An arginine on one of the target's strands is the most distinctive residue of this site, which also takes in loops and helices. The target is a response regulator from Spirosoma, and the binder is a nanobody, numbered sequentially along its chain. Every structure and binding outcome here is computed, and none is measured.

Target sequence: MKVPAGSQTIVYIDSDHDDHFLIGTLFNEIAPERPVRYFSSAEPALAYLRQSEQQPFIILCEVMLRGMSGLELRETIQADEQLVKRCIPFIFMSNPVTQHLIEKAFGLTVQGFFEKSASRQQQKQELELIFKYWQTSYHPNRT

Starting nanobody: EVQLVESGGGLVQAGGSLRLSCVASGITISTHHMAWYRQPPGNERDWVATIGQDEILYADSVKGRFTVSRDNAKNTLYLQMNSLEPEDTATYYCWDEDSLIWGQGTLVTVSS

Folding the sequences together gives this model.
Amino acid sequence: MKVPAGSQTIVYIDSDHDDHFLIGTLFNEIAPERPVRYFSSAEPALAYLRQSEQQPFIILCEVMLRGMSGLELRETIQADEQLVKRCIPFIFMSNPVTQHLIEKAFGLTVQGFFEKSASRQQQKQELELIFKYWQTSYHPNRT
Amino acid sequence: EVQLVESGGGLVQAGGSLRLSCVASGITISTHHMAWYRQPPGNERDWVATIGQDEILYADSVKGRFTVSRDNAKNTLYLQMNSLEPEDTATYYCWDEDSLIWGQGTLVTVSS
Repeated sequence: MKVPAGSQTIVYIDSDHDDHFLIGTLFNEIAPERPVRYFSSAEPALAYLRQSEQQPFIILCEVMLRGMSGLELRETIQADEQLVKRCIPFIFMSNPVTQHLIEKAFGLTVQGFFEKSASRQQQKQELELIFKYWQTSYHPNRT
Repeated sequence: EVQLVESGGGLVQAGGSLRLSCVASGITISTHHMAWYRQPPGNERDWVATIGQDEILYADSVKGRFTVSRDNAKNTLYLQMNSLEPEDTATYYCWDEDSLIWGQGTLVTVSS
């Protein structure tokens, strides 16, 4: 039996406990086969990325985190040659969304920026779009 | 019913040691990613340490002083805290990443 190595794990970073639970139910509906790593702040996520030999499929990150922000996390990843070479898709999911935040995020070359939807159905549709795109596109972490 | 219950907190002098326990019930944690967080008075909850099947991670502020471990037979997570400093004063929480459950916390006070 061939088991794919790496690129299966979803990394979800958000300081809001209720958002972890809600998003987890959507992950179970959309991609029940993918392991999920939940982080309540950026520091443990960064430690995980630096020490893990496995490469995540995708990083979904809130901009507004307590302590190190999502923008600071992305900036740290870009400054680290070992991490940036891993080419893990990094996507913000945040509320609120402003033009200024979008410009800063894309200045850091993120792979997407989405608003957390008030509607579960709309948020599910957004996640389905994101996962389908990265599942089908050629990129270094695809397996 | 899933519960995580922390214990072992208390008052200790700087330089001292404490061992915290987190007993899990309603789930088996042997393969889970579990973490310790702490919330200093008037501050946000900070990450301390994570343990998984093949993974142990520490925040820089506690490396070399704290050790996270797990006893699968007792379904219990531990945090051994040595060389405690007043800045380690906080309520310490157990977190089970796989079930998304927090414990209620145990208070550690380090006096100078």

Each trial mutates the parent sequence, the best design so far. Mutations always name binder residues.

## Trial 1

Both mutations in S99N+L100F lie in CDR3, and the starting design has no reliable pose to show what the old residues touch. Is the pair predicted to enhance affinity, reduce it or leave it unchanged?

It enhances predicted affinity and becomes the parent sequence. F100 rests against the target's H20, F21 and Y38, while N99 makes no lasting contact. An aromatic ring plausibly suits this cluster of rings, though neither mutation is tested alone.

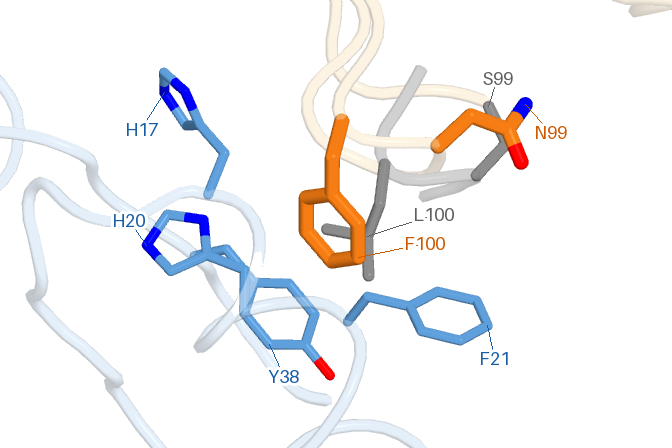
L100F and S99N near target H17, H20, F21 and Y38, with old side chains gray, new ones orange and target residues blue. Only one of the repeated predictions is pictured each time, with dashes for its possible hydrogen bonds; the description keeps to bonds found in a majority of the models.

## Trial 2

H32N replaces a CDR1 histidine that has no consistent contact with the target. Does it cost any predicted binding?

Yes, predicted binding drops, and the pose becomes uncertain. The contacts do not explain why.

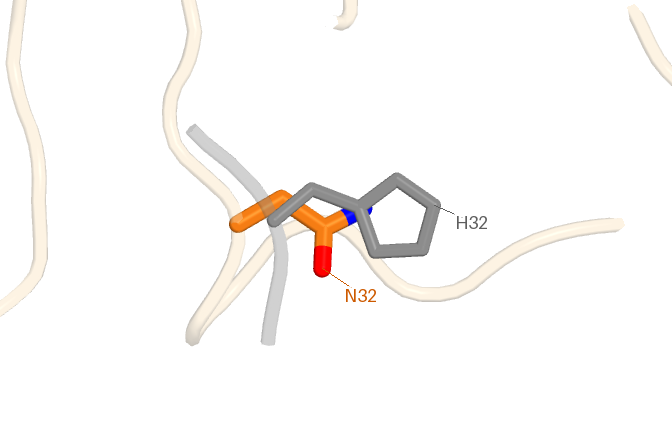
H32N, with no target residue near enough to draw.

## Trial 3

In CDR2, L57 lies against the target's A47, Y48 and Q51. In CDR3, E97 forms a salt bridge with target R37, and both touches target Y38 and hydrogen-bonds to its backbone. Is L57I+E97Y a stronger or weaker predicted binder than the parent sequence?

Much weaker, with no dependable pose. Isoleucine branches closer to the backbone, and tyrosine puts a large ring in place of an acid. Either could disturb the fit.

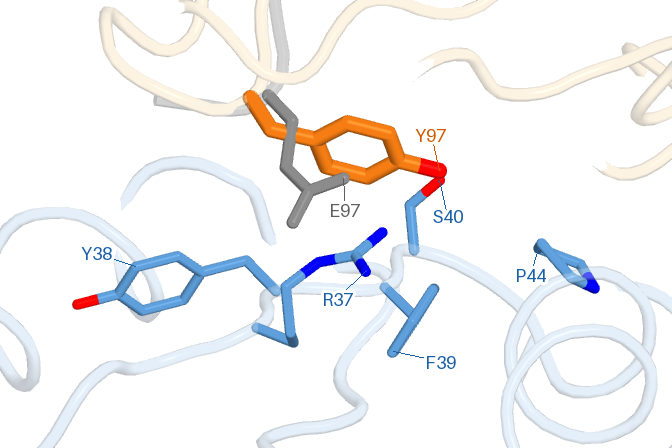
E97Y overlaid on the parent's pose, near target R37, Y38, F39, S40 and P44.

## Trial 4

E55I+L57I+E97V+F100L alters both glutamates that pair with target R37, the leucine on the target's helix and the phenylalanine among its rings. Does it help or hurt predicted binding?

It hurts badly, leaving no convincing pose. Removing both acids beside an arginine is a likely cause, but the four effects cannot be separated.

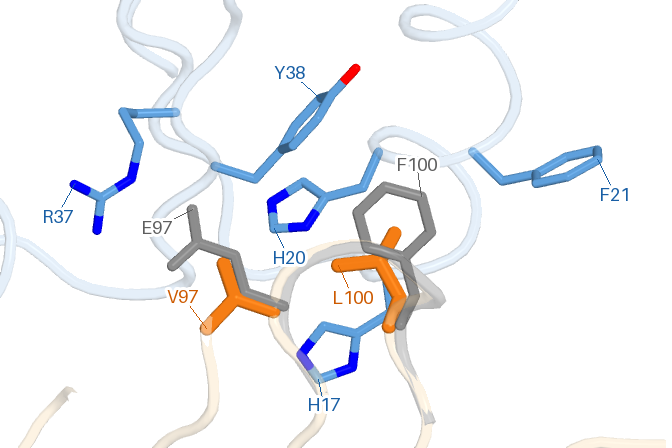
F100L and E97V overlaid on the parent's pose, near target H17, H20, F21, R37 and Y38.

## Trial 5

H33, in CDR1, leans on target R37, and F100 meets target H20, F21 and Y38. Would H33Y+F100Y be a step backward in predicted binding?

Yes, a large one, and the model cannot place the binder reliably. Both positions stay aromatic, so the extra size or a poorly accommodated hydroxyl may be responsible.

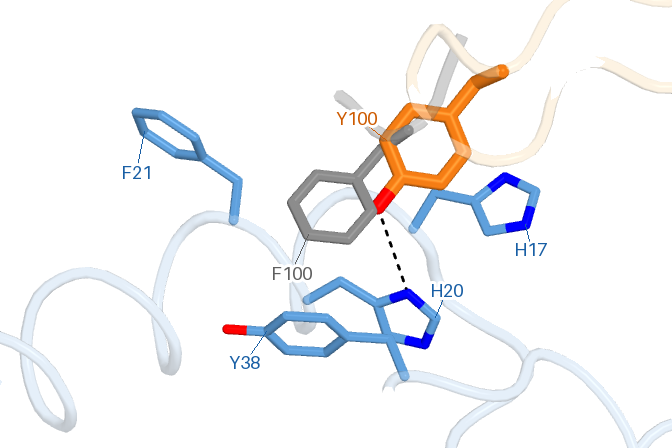
F100Y beside target H17, H20, F21 and Y38.

## Trial 6

H33N+A59G+E97K+F100Y changes two partners of target R37, the ring at 100 and a CDR2 alanine that grazes target E43. How would you categorise its predicted effect on affinity?

Strongly affinity-reducing in the prediction, with no settled pose. Lysine at 97 would bring a positive charge toward the arginine, a plausible penalty among several changes.

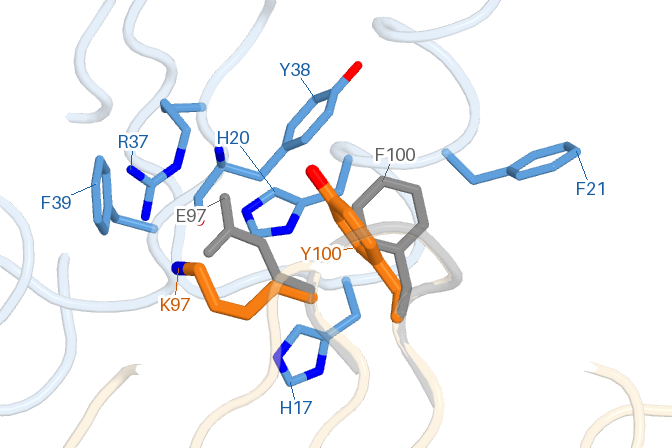
E97K and F100Y overlaid on the parent's pose, near target H17, H20, F21, R37, Y38 and F39.

## Trial 7

Y58L replaces a CDR2 tyrosine with no regular target contact. Is there a cost in predicted binding?

No, predicted binding holds about level, and the parent sequence stays. L58 also makes no regular contact, which probably explains the tolerance. Elsewhere, the binder's W95 loses touch with target H17.

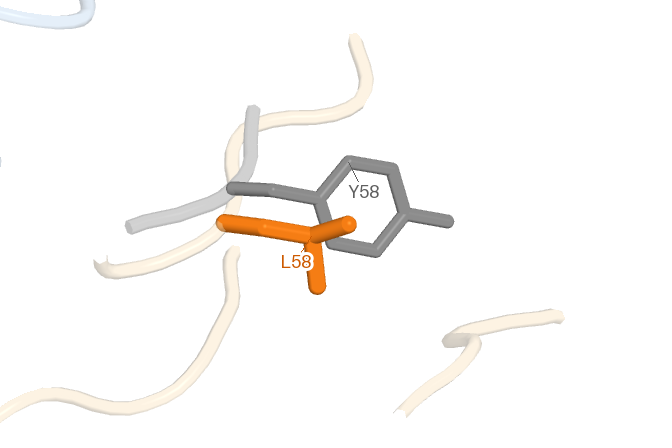
Y58L, with no target residue within drawing range.

## Trial 8

E97Y alone replaces the glutamate that engages target R37 and Y38. Is the variant predicted to bind more strongly or more weakly than the parent sequence?

Far more weakly, and without a trustworthy pose. This mutation is therefore enough to account for trial 3, leaving the effect of L57I unknown. A bulky, uncharged ring seems ill suited to this polar spot.

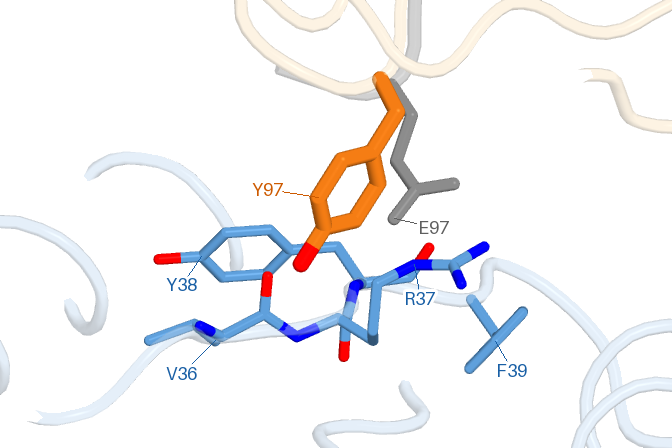
E97Y overlaid on the parent's pose, near target V36, R37, Y38 and F39.

## Trial 9

H33W+E55Y+E97D+F100N changes three residues that contact target R37, along with the ring against target H20, F21 and Y38. Does predicted binding benefit or suffer?

It suffers greatly, and no clear pose emerges. Crowding at 33, lost charge at 55 or lost packing at 100 could each contribute, and no single mutation can be judged from this combination.

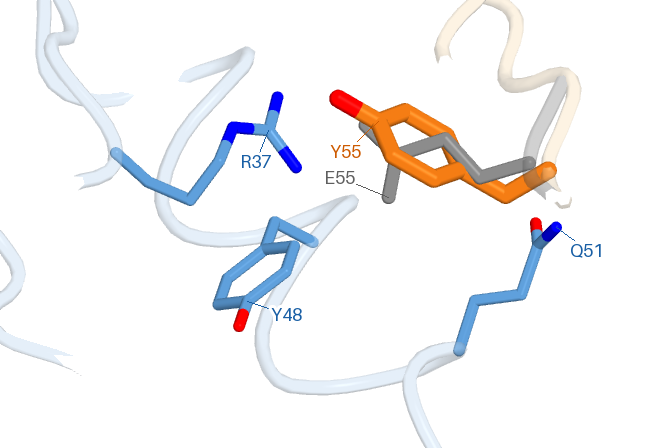
E55Y overlaid on the parent's pose, near target R37, Y48 and Q51.

## Trial 10

E97F puts phenylalanine where glutamate bonds to target R37 and the backbone of target Y38. Is this a predicted step backward?

Yes, predicted binding worsens sharply, and the pose is unresolved. Phenylalanine lacks tyrosine's hydroxyl yet fares similarly, which points to the ring's bulk or the missing acid.

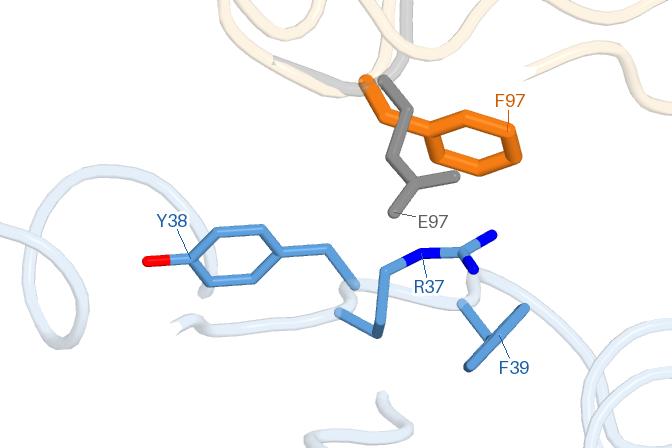
E97F overlaid on the parent's pose, near target R37, Y38 and F39.

## Trial 11

E97D shortens that same partner of target R37 and Y38 by one carbon. Is it predicted to be affinity-enhancing, affinity-reducing or neutral?

Strongly affinity-enhancing in the prediction, making it the new parent sequence. The pose shifts, and D97 gives up the glutamate's contacts for a hydrogen bond to target S40. The binder's framework Y37 switches its hydrogen bond from target S40 to S41, the backbone of D98 bonds to target H17, and F100 reaches target S15. Binder E44 and W95 lose contact with target R66 and H17, respectively.

The salt bridge from 97 is thus dispensable. The shorter acid probably lets CDR3 settle more closely against the target's loops. The loss in trial 9 likely involves that trial's other mutations.

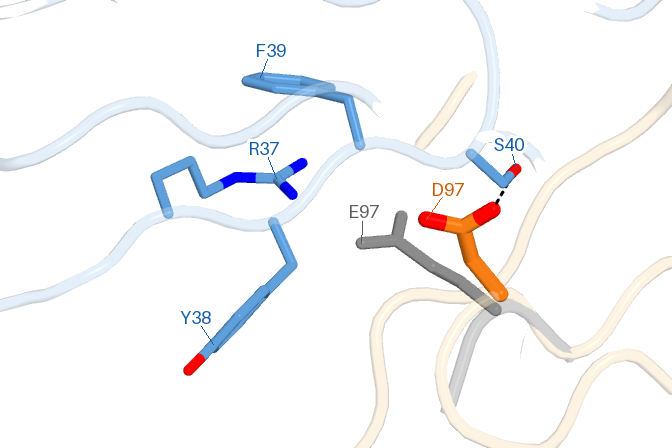
E97D with the old binder overlaid on the new pose, near target R37, Y38, F39 and S40.

## Trial 12

In CDR3, W95 just brushes target S40, and D97 hydrogen-bonds to it. Does W95L+D97E cost any predicted binding?

Yes, some predicted binding is lost. L95 still brushes S40. E97 regains the salt bridge with target R37, touches F39, and forms backbone-involving hydrogen bonds with H20 and S40. Binder Y37 bonds to target S40 and binder E44 to the backbone of target G67, but D98 loses its bond to H17.

New contacts need not mean a better fit. The longer acid is the likely cause, given trial 11, although W95L may contribute.

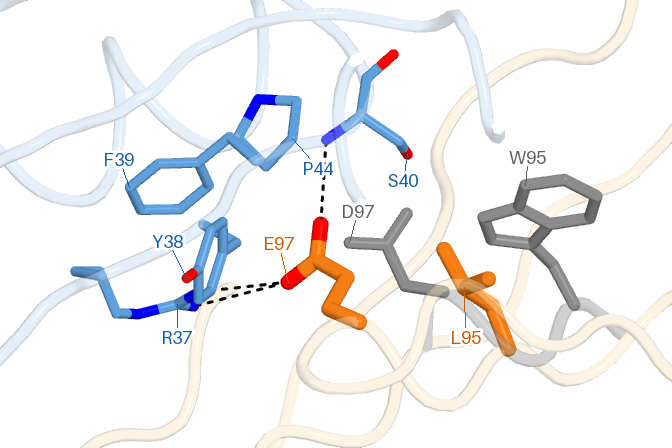
D97E and W95L near target R37, Y38, F39, S40 and P44.

## Trial 13

T28 and H32 in CDR1 have no persistent target contacts, E55 pairs with target R37, and Y58 now skims target A47 and Q51. Is T28N+H32N+E55D+Y58L a stronger or weaker predicted binder than the parent sequence?

Stronger, and all four mutations are carried forward. D55 keeps the salt bridge, L58 skims only A47, and neither asparagine holds a contact. W95 gains a hydrogen bond to target S40, and D97 adds one to that serine's backbone.

The shorter acid at 55 may draw the binder in, but no mutation is isolated here. H32N, unfavorable alone in trial 2, is at least tolerated in this setting.

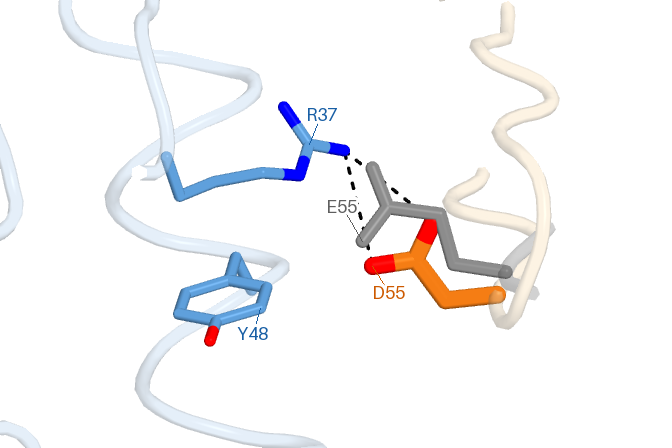
E55D beside target R37 and Y48.

## Trial 14

I56S changes a CDR2 residue whose backbone hydrogen-bonds to target Q51. Is it expected to help or hurt binding?

It hurts predicted binding severely, and confidence in the pose is lost. Serine could make the same backbone bond, so the contacts offer no explanation. The branched isoleucine may help hold CDR2 in shape.

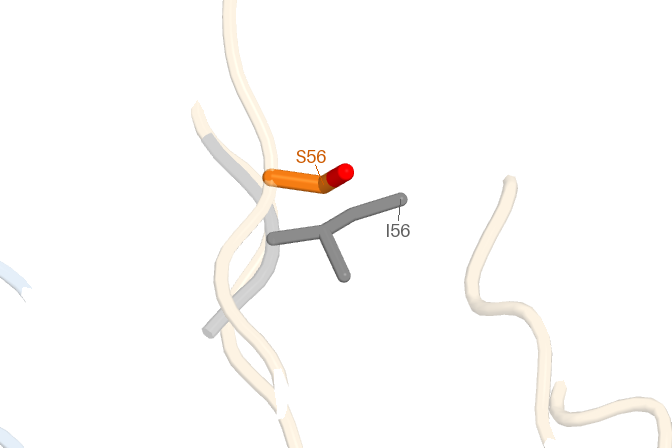
I56S, with no target residue close enough to show.

## Trial 15

D97 bonds to the side chain and backbone of target S40, while N99 lightly touches target H17. Would D97N+N99D, which moves the charge along CDR3, set predicted binding back?

Yes, a long way, with no reliable pose remaining. Asparagine matches aspartate's size but may accept the serine's hydrogen bonds less well. An acid at 99, near the target's aspartate-rich stretch around H17, could also be unfavorable.

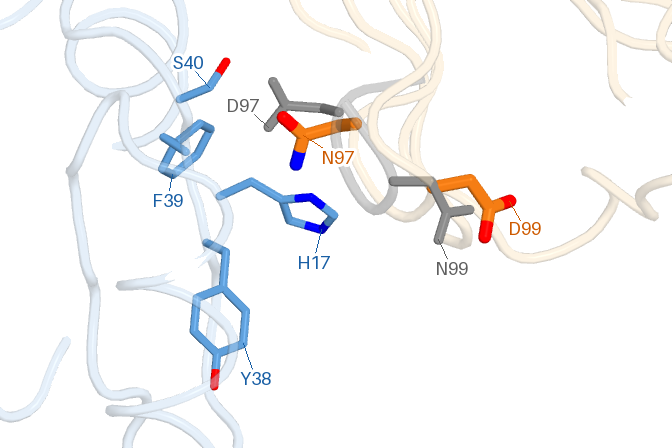
D97N and N99D overlaid on the parent's pose, near target H17, Y38, F39 and S40.

## Trial 16

D55Q replaces the aspartate paired with target R37 by a longer, neutral amide. Which way does predicted affinity go?

It falls steeply, and the pose is no longer dependable. Glutamate, of similar length to glutamine, supports a pose in earlier designs, so lost charge is the likelier reason.

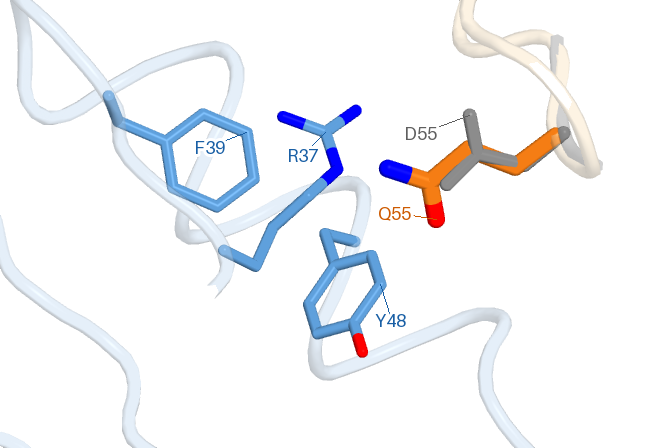
D55Q overlaid on the parent's pose, near target R37, F39 and Y48.

## What the target wants

The best design comes from trial 13 and carries T28N+H32N+E55D+Y58L+E97D+S99N+L100F. It has a confidently modelled interface and far better predicted binding than the start.

Final nanobody: EVQLVESGGGLVQAGGSLRLSCVASGINISTNHMAWYRQPPGNERDWVATIGQDDILLADSVKGRFTVSRDNAKNTLYLQMNSLEPEDTATYYCWDDDNFIWGQGTLVTVSS

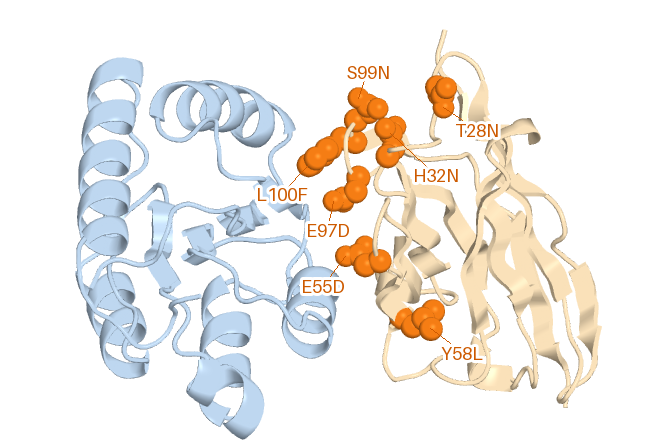
The final complex, with the target pale blue, the binder pale orange and side chains that differ from the start as orange spheres.

The predictions favor an acid at binder position 55 to pair with target R37, with H33 also hydrogen-bonding to and resting on that arginine. At 97 they favor aspartate over the longer glutamate. It joins W95 in bonding to target S40, while binder Y37 bonds to S41 and the D98 backbone to H17.

Nonpolar side chains supply the packing. F100 covers target S15, D16, H17, H20 and S40. L57 lies on target F39, P44, A47, Y48 and Q51, and framework W47 on target E43, P44 and A47. Isoleucine is preferred to serine at 56, whose backbone bonds to target Q51.

The predictions argue most clearly against aromatic rings at 97, a neutral residue at 55 and serine at 56. Replacing H33, L57 or F100, or moving the charge from 97 to 99, also looks risky, though that evidence comes only from combined mutations.